The target was the TF-B3 domain-containing protein from Lithocarpus litseifolius.

Target sequence: MKKKITVSDIDSLSRLLIAKDLVKEHILPQWETSFIEGIKDGVVVAIWDFDTMTEHQLRFKQWSSNESCVFNGMWNRDFVSRRQLKVGDEIGLFWDQSNSRFNFSVLNRASSN

Starting minibinder sequence: QSAQQYFVQLMKEIKKGKNASKKKVLSLLRKILPLLPKFLKKQLRKVIKQAKKSGFDAKSLKKLRKAAEKVEQKFINFVFDNFGANQ

Co-folded model of the target and the binder:
Amino acid sequence: MKKKITVSDIDSLSRLLIAKDLVKEHILPQWETSFIEGIKDGVVVAIWDFDTMTEHQLRFKQWSSNESCVFNGMWNRDFVSRRQLKVGDEIGLFWDQSNSRFNFSVLNRASSN
Amino acid sequence: QSAQQYFVQLMKEIKKGKNASKKKVLSLLRKILPLLPKFLKKQLRKVIKQAKKSGFDAKSLKKLRKAAEKVEQKFINFVFDNFGANQ
């Protein structure tokens, strides 16, 4: 799946928001029910940065109010700051079932201004 | 080792500028070639030819780096399009 970075994805909240439709279409079908129940309380997941060939850890949590999900924890340090993410950058995400981790890439960079 | 690991090493070597090893650049490119999907192999062979002809001056290394980056970006897009569609 692909997402354009918004203002709220790079502010002080330290989280990446994934809308409920994207979660339901691209993420949940690949997971067993017991794992899905755990995301309501939050679970630690591995994120492979495909561009840099490095592994990081984030927390993945589903909000009860609207079923959207967030990656949080060290999101600002380990992704926003490390990769210099800006509003309008387009990221790719997918779940790698074989390695039980997400894969991340910055697919397109926004204009520098 | 994966194709992306070799791309990362390749870009690090090219960044050395005039201190870059032509032998190492060609070795890395040849290691990448069999790991690419078929539709990218022709483009990488063009990069290999460009690397062989390069005098490793600043201008030719800049062109070589950009040509290699274009193939790398297409490879990354292929990975994320195909895993997202099938997985």
């Amino acid at each position: 799946m692909k997402k354009k970075i918004t203002v709220s994805d790079i502010d002080s909240l330290s989280r990446l928001l994934i809308a409920k439709d994207l979660v339901k279409e691209h993420i949940l079908p690949q997971w067993e029910t017991s794992f899905i129940e755990g995301i309501k309380d939050g679970v630690v997941v591995a994120i492979w940065d495909f561009d840099t060939m490095t592994e990081h850890q984030l927390r993945f949590k589903q909000w009860s109010s609207n079923e959207s999900c967030v990656f949080n924890g060290m999101w600002n340090r380990d992704f926003v700051s490390r990769r210099q993410l800006k509003v309008g950058d387009e990221i790719g995400l997918f779940w790698d079932q074989s390695n039980s981790r997400f894969n991340f890439s910055v697919l397109n960079r926004a204009s520098s201004n | 080792q994966s194709a992306q690991q070799y791309f990362v090493q390749l870009m690090k070597e090219i960044k050395k500028g005039k201190n870059a090893s032509k032998k190492k650049v060609l070795s890395l490119l040849r290691k990448i070639l069999p790991l690419l999907p078929k539709f990218l192999k022709k483009q990488l062979r063009k990069v290999i030819k460009q690397a062989k002809k390069s005098g490793f001056d600043a201008k030719s290394l800049k062109k070589l780096r950009k040509a290699a980056e274009k193939v790398e970006q297409k490879f990354i897009n292929f990975v994320f399009d195909n895993f997202g569609a099938n997985q």

However plausible they seem, the structures and binding effects described here were computed, not measured.

## Candidate 1: positions 76, 79 and 80

When Ile76→Thr + Val79→Ile + Phe80→Ala were made in the binder's helix 4, predicted binding went down sharply. In the starting design, all three residues had rested against target Phe50. Val79 had also reached target Phe94, and Phe80 had spread over target strand residues Gly92, Phe94, Phe104 and Leu107, among others. The candidate could not be placed reliably on the target. Losing the large ring from this mostly nonpolar patch was a likely cause, though it was not tested alone. The starting design remained the parent, the base for further mutations.

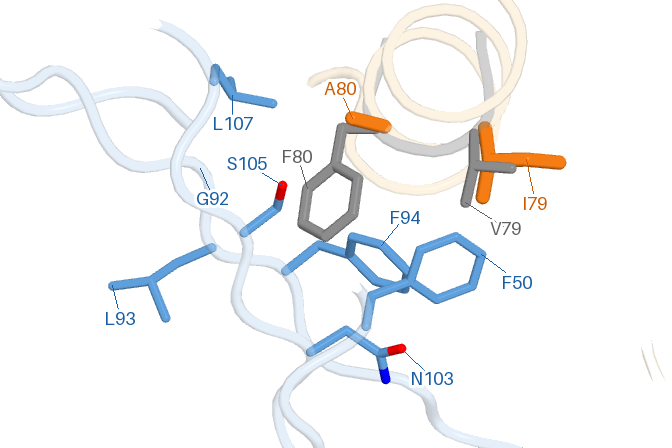
Phe80→Ala and Val79→Ile overlaid on the parent's pose, with old side chains gray, new ones orange and target residues, including Phe50, Phe94 and Leu107, blue. Each close-up shows one of several predicted models, with close polar atoms joined by dashes; the text goes by what most predictions agree on, which may be fewer bonds.

## Candidate 2: position 5

Incorporating Gln5→Glu left predicted affinity about the same. Both side chains lay against target Met53 from helix 1, suggesting that this contact tolerated a negative charge on a residue of similar shape. The parent was kept.

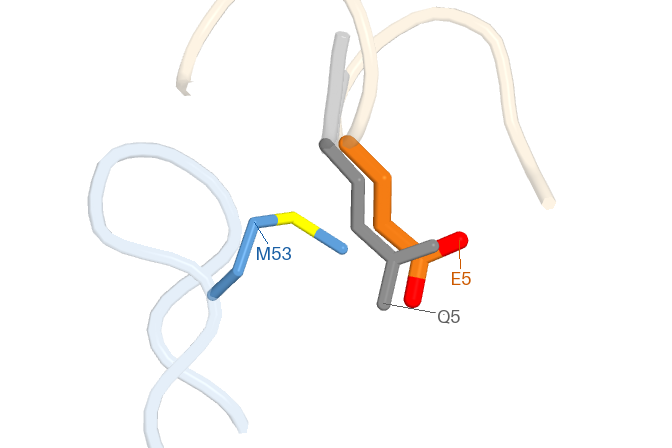
Gln5→Glu beside target Met53.

## Candidate 3: positions 8, 80 and 84

With Val8→Arg + Phe80→Ile + Gly84→Gln engineered in, the binder was predicted to be a much looser partner. In the parent, Val8 of helix 1 had only grazed target Asp51 and Met53, and loop residue Gly84 had made no lasting contact. No dependable model of the new complex emerged, and the candidate was dropped. Suspicion fell on position 80, where a branched isoleucine probably could not cover the same surface as a flat ring.

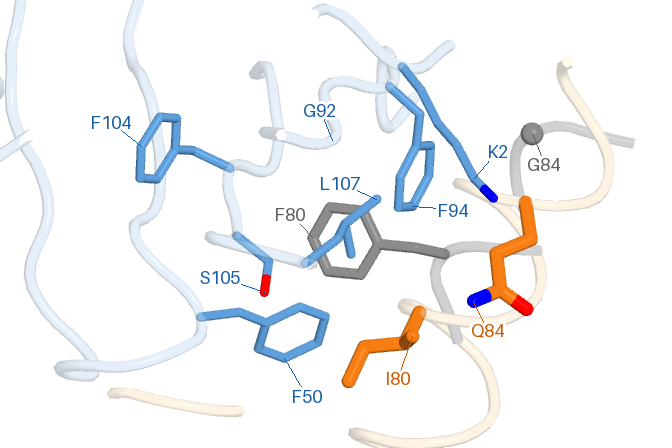
Phe80→Ile and Gly84→Gln with target residues including Phe50, Phe94 and Leu107.

## Candidate 4: position 76

When Ile76→Arg was made in helix 4, predicted binding went up. Isoleucine had simply leaned on target Phe50. Arginine kept that contact, formed a salt bridge with target Asp51, and hydrogen-bonded to target Ser105 and the backbone of Val106. Its hydrocarbon stem and charged tip apparently suited a spot where nonpolar and polar surfaces met.

Nearby, binder Gln73 gained a hydrogen bond to target Asn108, and binder Asn77 settled against target Leu107 and bonded to its backbone, while binder Val79 lost touch with target Phe94. This candidate became the parent.

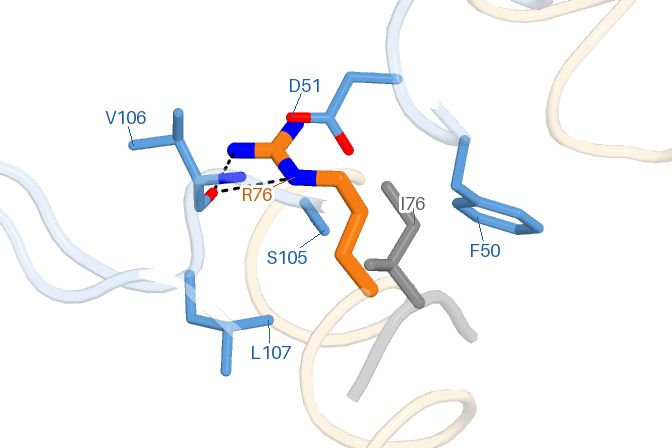
Ile76→Arg among target Phe50, Asp51, Ser105 and Val106.

## Candidate 5: positions 4 and 5

Incorporating Gln4→Val + Gln5→Arg in helix 1 greatly reduced predicted affinity. Gln4 had touched target Phe50 and Met53 and hydrogen-bonded to the backbone of Asp51. Valine, shorter and nonpolar, kept only Phe50, while Arg5 still met target Met53. Binder Arg76 and Asn77 also lost their bonds to the target backbone, although Asn77 gained one to target Lys2. The disturbance thus seemed to spread to helix 4, and neither mutation was kept.

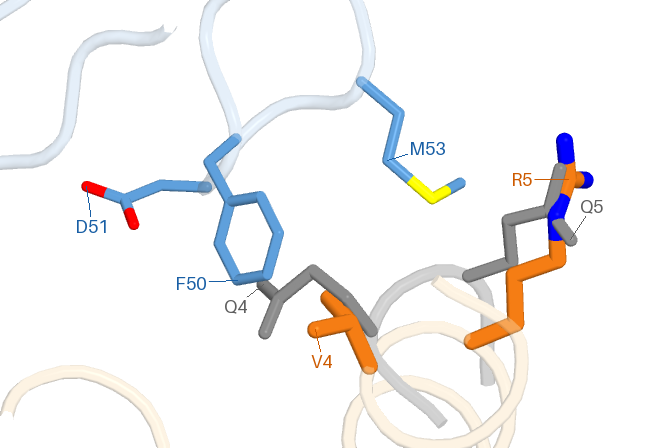
Gln4→Val + Gln5→Arg beside target Phe50, Asp51 and Met53.

## Candidate 6: position 41

With Lys41→Arg engineered in, the binder was modelled as an essentially unchanged partner. This helix 3 position kept its positive charge and had no persistent target contact before or after. The parent retained lysine.

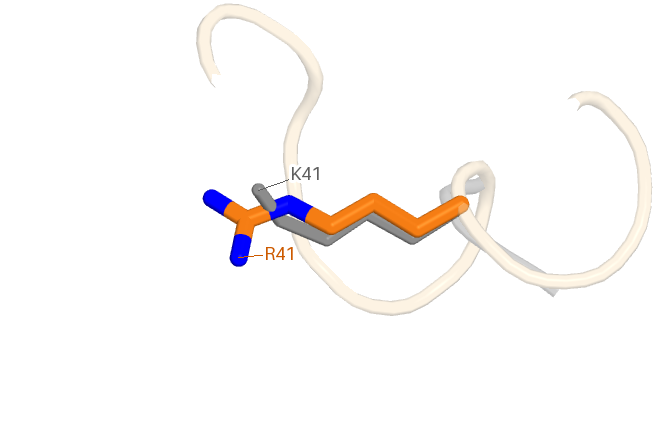
Lys41→Arg, with no target residue near enough to be drawn.

## Candidate 7: position 75

When Phe75→His was made in helix 4, predicted binding went down. Phenylalanine had packed against target Phe50, whereas histidine only brushed it. The smaller, more polar ring was probably a poorer cover for that hydrophobic side chain, and it was not adopted.

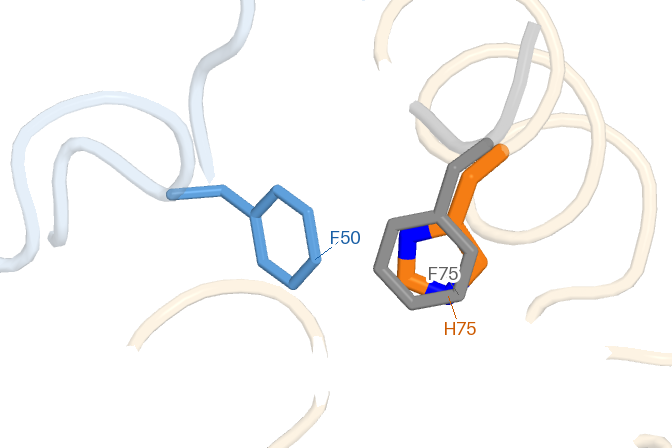
Phe75→His beside target Phe50.

## Candidate 8: positions 6, 52 and 77

Incorporating Tyr6→Phe + Lys52→Glu + Asn77→Gln did not appreciably alter predicted affinity. Binder positions 6 and 52, in helices 1 and 3, stayed out of regular contact with the target. Gln77 lost asparagine's hydrogen bond to the backbone of target Leu107 and merely skimmed Leu107 and Asn108. That bond therefore appeared dispensable, unless the other mutations compensated. The parent stood.

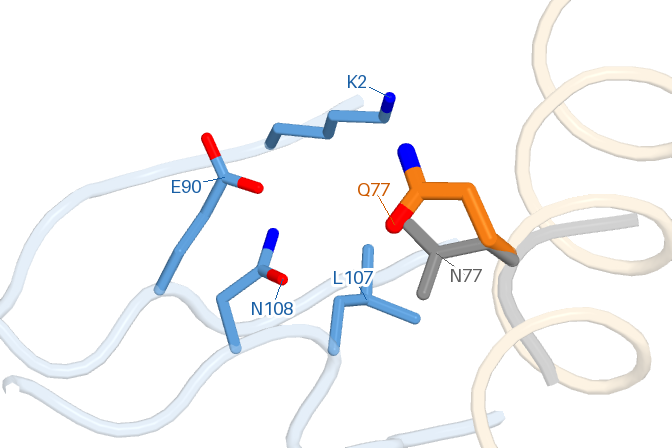
Asn77→Gln with target residues including Leu107 and Asn108.

## Candidate 9: positions 79 and 80

Engineering in Val79→Arg + Phe80→Ile gave a far looser predicted partner. Both original helix 4 residues had contacted target Phe50, and the candidate had no convincing bound arrangement. Placing a charge beside the hydrophobic patch, removing the ring that covered it, or both could have been responsible. The pair was discarded.

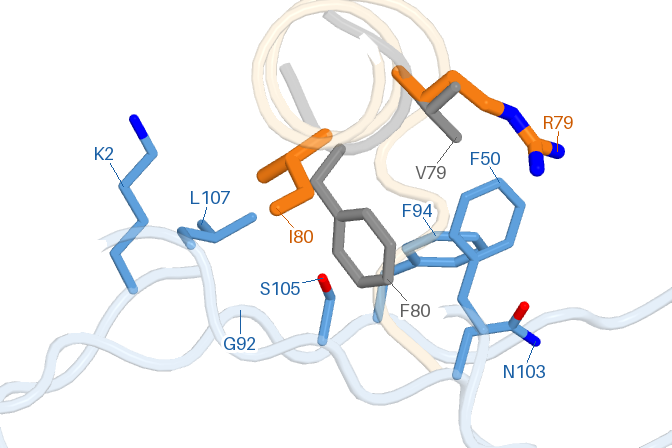
Val79→Arg + Phe80→Ile overlaid on the parent's pose, near target Phe50, Phe94 and Leu107.

## Candidate 10: positions 5, 75 and 76

When Gln5→Pro + Phe75→Tyr + Arg76→Asp were made, predicted binding fell steeply. The parent's residues had engaged target Met53, Phe50 and Asp51, but the new complex was too uncertain for contacts to be read. Aspartate at 76 would have faced the like charge of target Asp51, and proline could have distorted helix 1. Tyrosine's effect could not be separated from theirs, and the parent was kept.

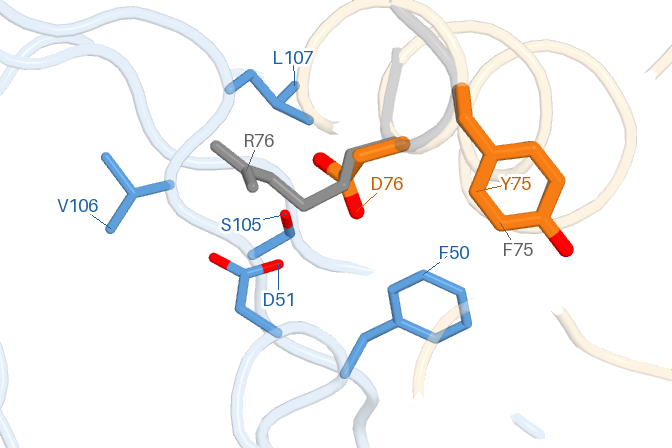
Arg76→Asp and Phe75→Tyr overlaid on the parent's pose, near target Phe50, Asp51 and Ser105.

## Candidate 11: positions 76, 77 and 81

Incorporating Arg76→Gln + Asn77→Asp + Asp81→Thr in helix 4 cut predicted affinity severely. These mutations removed the charges behind the salt bridges from binder Arg76 to target Asp51 and from binder Asp81 to target Lys2, and put an acid where Asn77 had bonded to the target backbone. No binding mode was clearly defined, plausibly because of the lost charge pairing. None was carried forward.

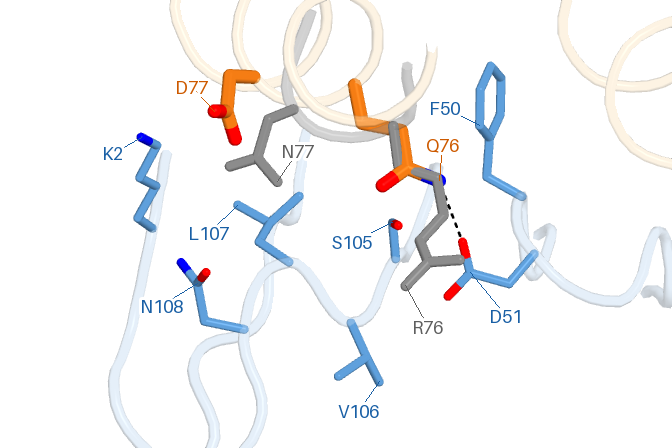
Arg76→Gln and Asn77→Asp with target residues including Lys2, Asp51 and Leu107.

## Candidate 12: positions 8 and 75

With Val8→Leu + Phe75→Tyr engineered in, the target was predicted to find the binder a tighter partner. In this parent, Val8 had rested on target Thr52, and the longer leucine reached Met53 as well. Tyr75 preserved the aromatic contact with target Phe50 that histidine had weakened. Leucine's extra reach offered an explanation, but neither mutation was tested alone. Both passed into the new parent.

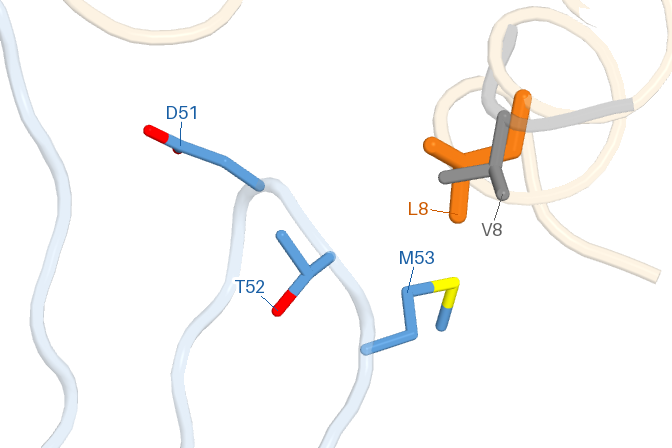
Val8→Leu beside target Asp51, Thr52 and Met53.

## Candidate 13: position 4

When Gln4→Ile was made in helix 1, predicted binding declined. Isoleucine touched target Phe50, Asp51 and Met53, and binder Phe80 gained contact with target Leu93, but glutamine's hydrogen bond to the Asp51 backbone was gone. Valine had also lacked that bond, which suggested that nonpolar packing could not replace it. Gln4 stayed.

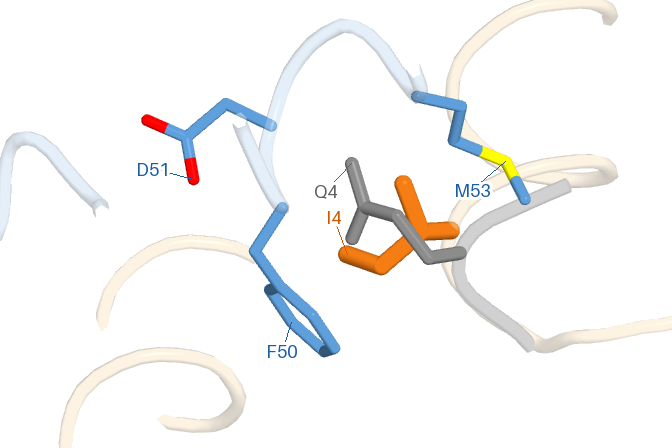
Gln4→Ile beside target Phe50, Asp51 and Met53.

## Candidate 14: positions 5, 8 and 80

Incorporating Gln5→Leu + Leu8→Ile + Phe80→Trp strongly reduced predicted affinity. Each new side chain met the same target residues as its predecessor. Elsewhere, binder Gln4 gained packing with target Asp51, and binder Arg76 lost its hydrogen bond to target Ser105. These small differences did not explain so large a drop, although the bulkier tryptophan may have fitted poorly. The candidate was set aside.

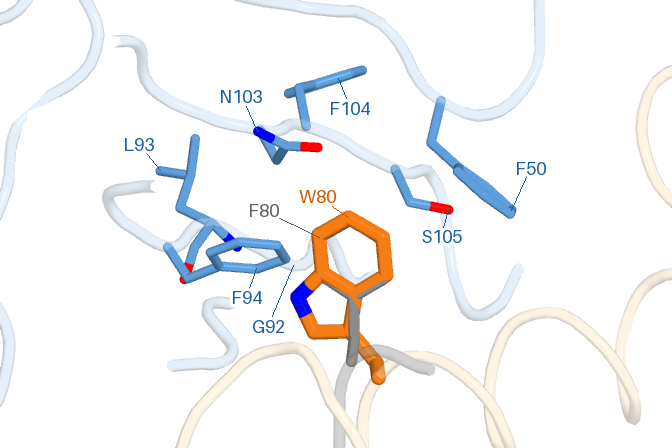
Phe80→Trp among target residues including Phe50, Gly92, Phe94 and Phe104.

## Candidate 15: positions 73 and 76

Engineering Gln73→Ile + Arg76→Asp into helix 4 produced a much looser partner in the predictions. Gln73 had hydrogen-bonded to target Asn108 and the backbone of Leu107, which an isoleucine side chain could not do. Aspartate at 76 again probably turned attraction to target Asp51 into repulsion. The binder's position on the target was left uncertain, and the parent was retained.

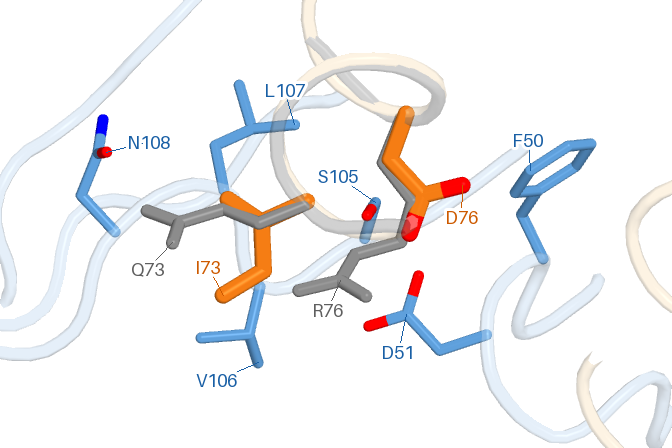
Gln73→Ile + Arg76→Asp overlaid on the parent's pose, near target Asp51, Leu107 and Asn108.

## Candidate 16: positions 8 and 83

When Leu8→Met + Phe83→Asn were made, predicted binding went down. Methionine kept leucine's contacts with target Thr52 and Met53. In the binder's terminal loop, Phe83 had lain against target Phe94 and Trp95, whereas asparagine reached only Phe94. Binder Phe80 picked up target Leu93, and binder Arg76 lost its bond to target Ser105. A polar residue against Phe94 or a more flexible one at position 8 may have been costly. Neither was kept.

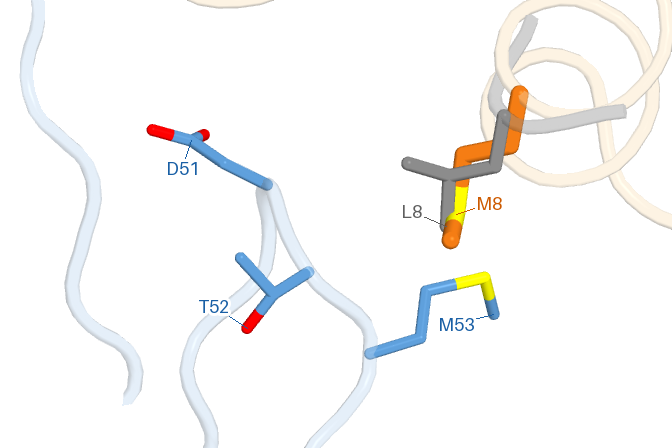
Leu8→Met beside target Asp51, Thr52 and Met53.

## Candidate 17: positions 39, 83 and 87

Incorporating Phe39→Ser + Phe83→Pro + Gln87→His boosted predicted affinity. Binder positions 39, in helix 3, and 87, at the chain's end, had no sustained target contact before or after. Pro83 kept target Phe94 but gave up Trp95, binder Phe80 gained target Leu93, and binder Arg76 lost its bond to target Ser105. The same shifts had accompanied the decline with Asn83, so they did not explain the gain. Proline may have stiffened the loop while staying nonpolar, but its effect was not isolated. All three mutations were kept.

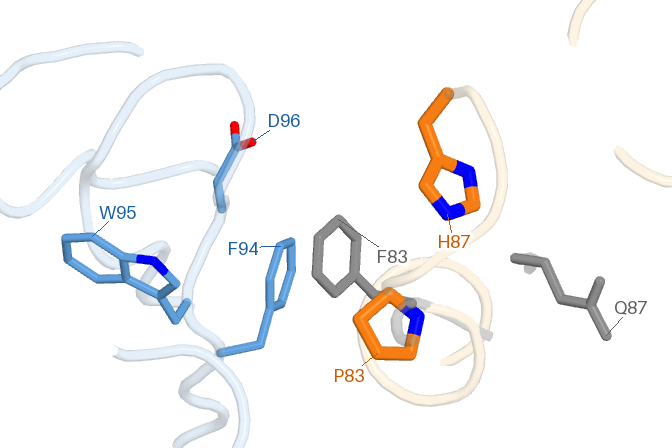
Phe83→Pro and Gln87→His with target Phe94, Trp95 and Asp96.

## The resulting design and the target's preferences

Candidate 17 was the best design overall, predicted to bind far better than the start and with a confidently modelled interface. It carried Val8→Leu + Phe39→Ser + Phe75→Tyr + Ile76→Arg + Phe83→Pro + Gln87→His.

Final sequence: QSAQQYFLQLMKEIKKGKNASKKKVLSLLRKILPLLPKSLKKQLRKVIKQAKKSGFDAKSLKKLRKAAEKVEQKYRNFVFDNPGANH

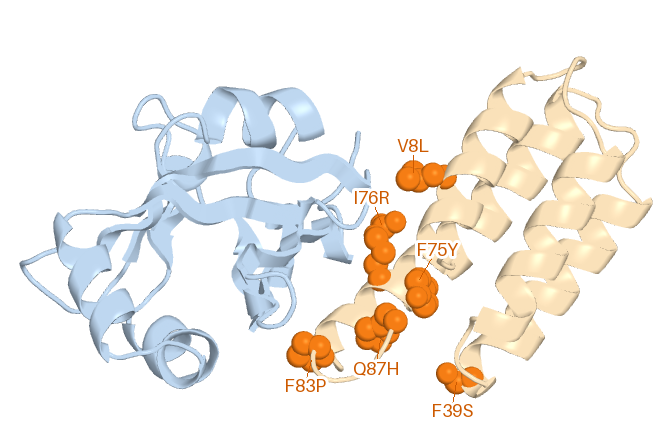
The whole final complex, with the target pale blue, the binder pale orange and side chains that differ from the start as orange spheres.

The predictions favored a binder that covered the hydrophobic surface around target Phe50 and Phe94 and paired with the polar groups at its edge. In helix 4, this meant phenylalanine at 80, arginine at 76 facing target Asp51, phenylalanine or tyrosine at 75, and nonpolar valine at 79. Binder Gln73 and Asp81 supplied polar contacts whose individual worth was untested. In helix 1, the predictions favored glutamine at 4 for its bond to the target backbone and, alongside Tyr75, leucine at 8 against target Thr52 and Met53. Binder positions 5, 41 and 77 tolerated similar side chains, and 83 did not need an aromatic ring.

The predictions argued against a nonpolar branched residue at 4, histidine at 75, an acid at 76 and any replacement tried for Phe80. The last two lessons came only from combined mutations, but every candidate that lost Arg76 or Phe80 was predicted to bind far more weakly.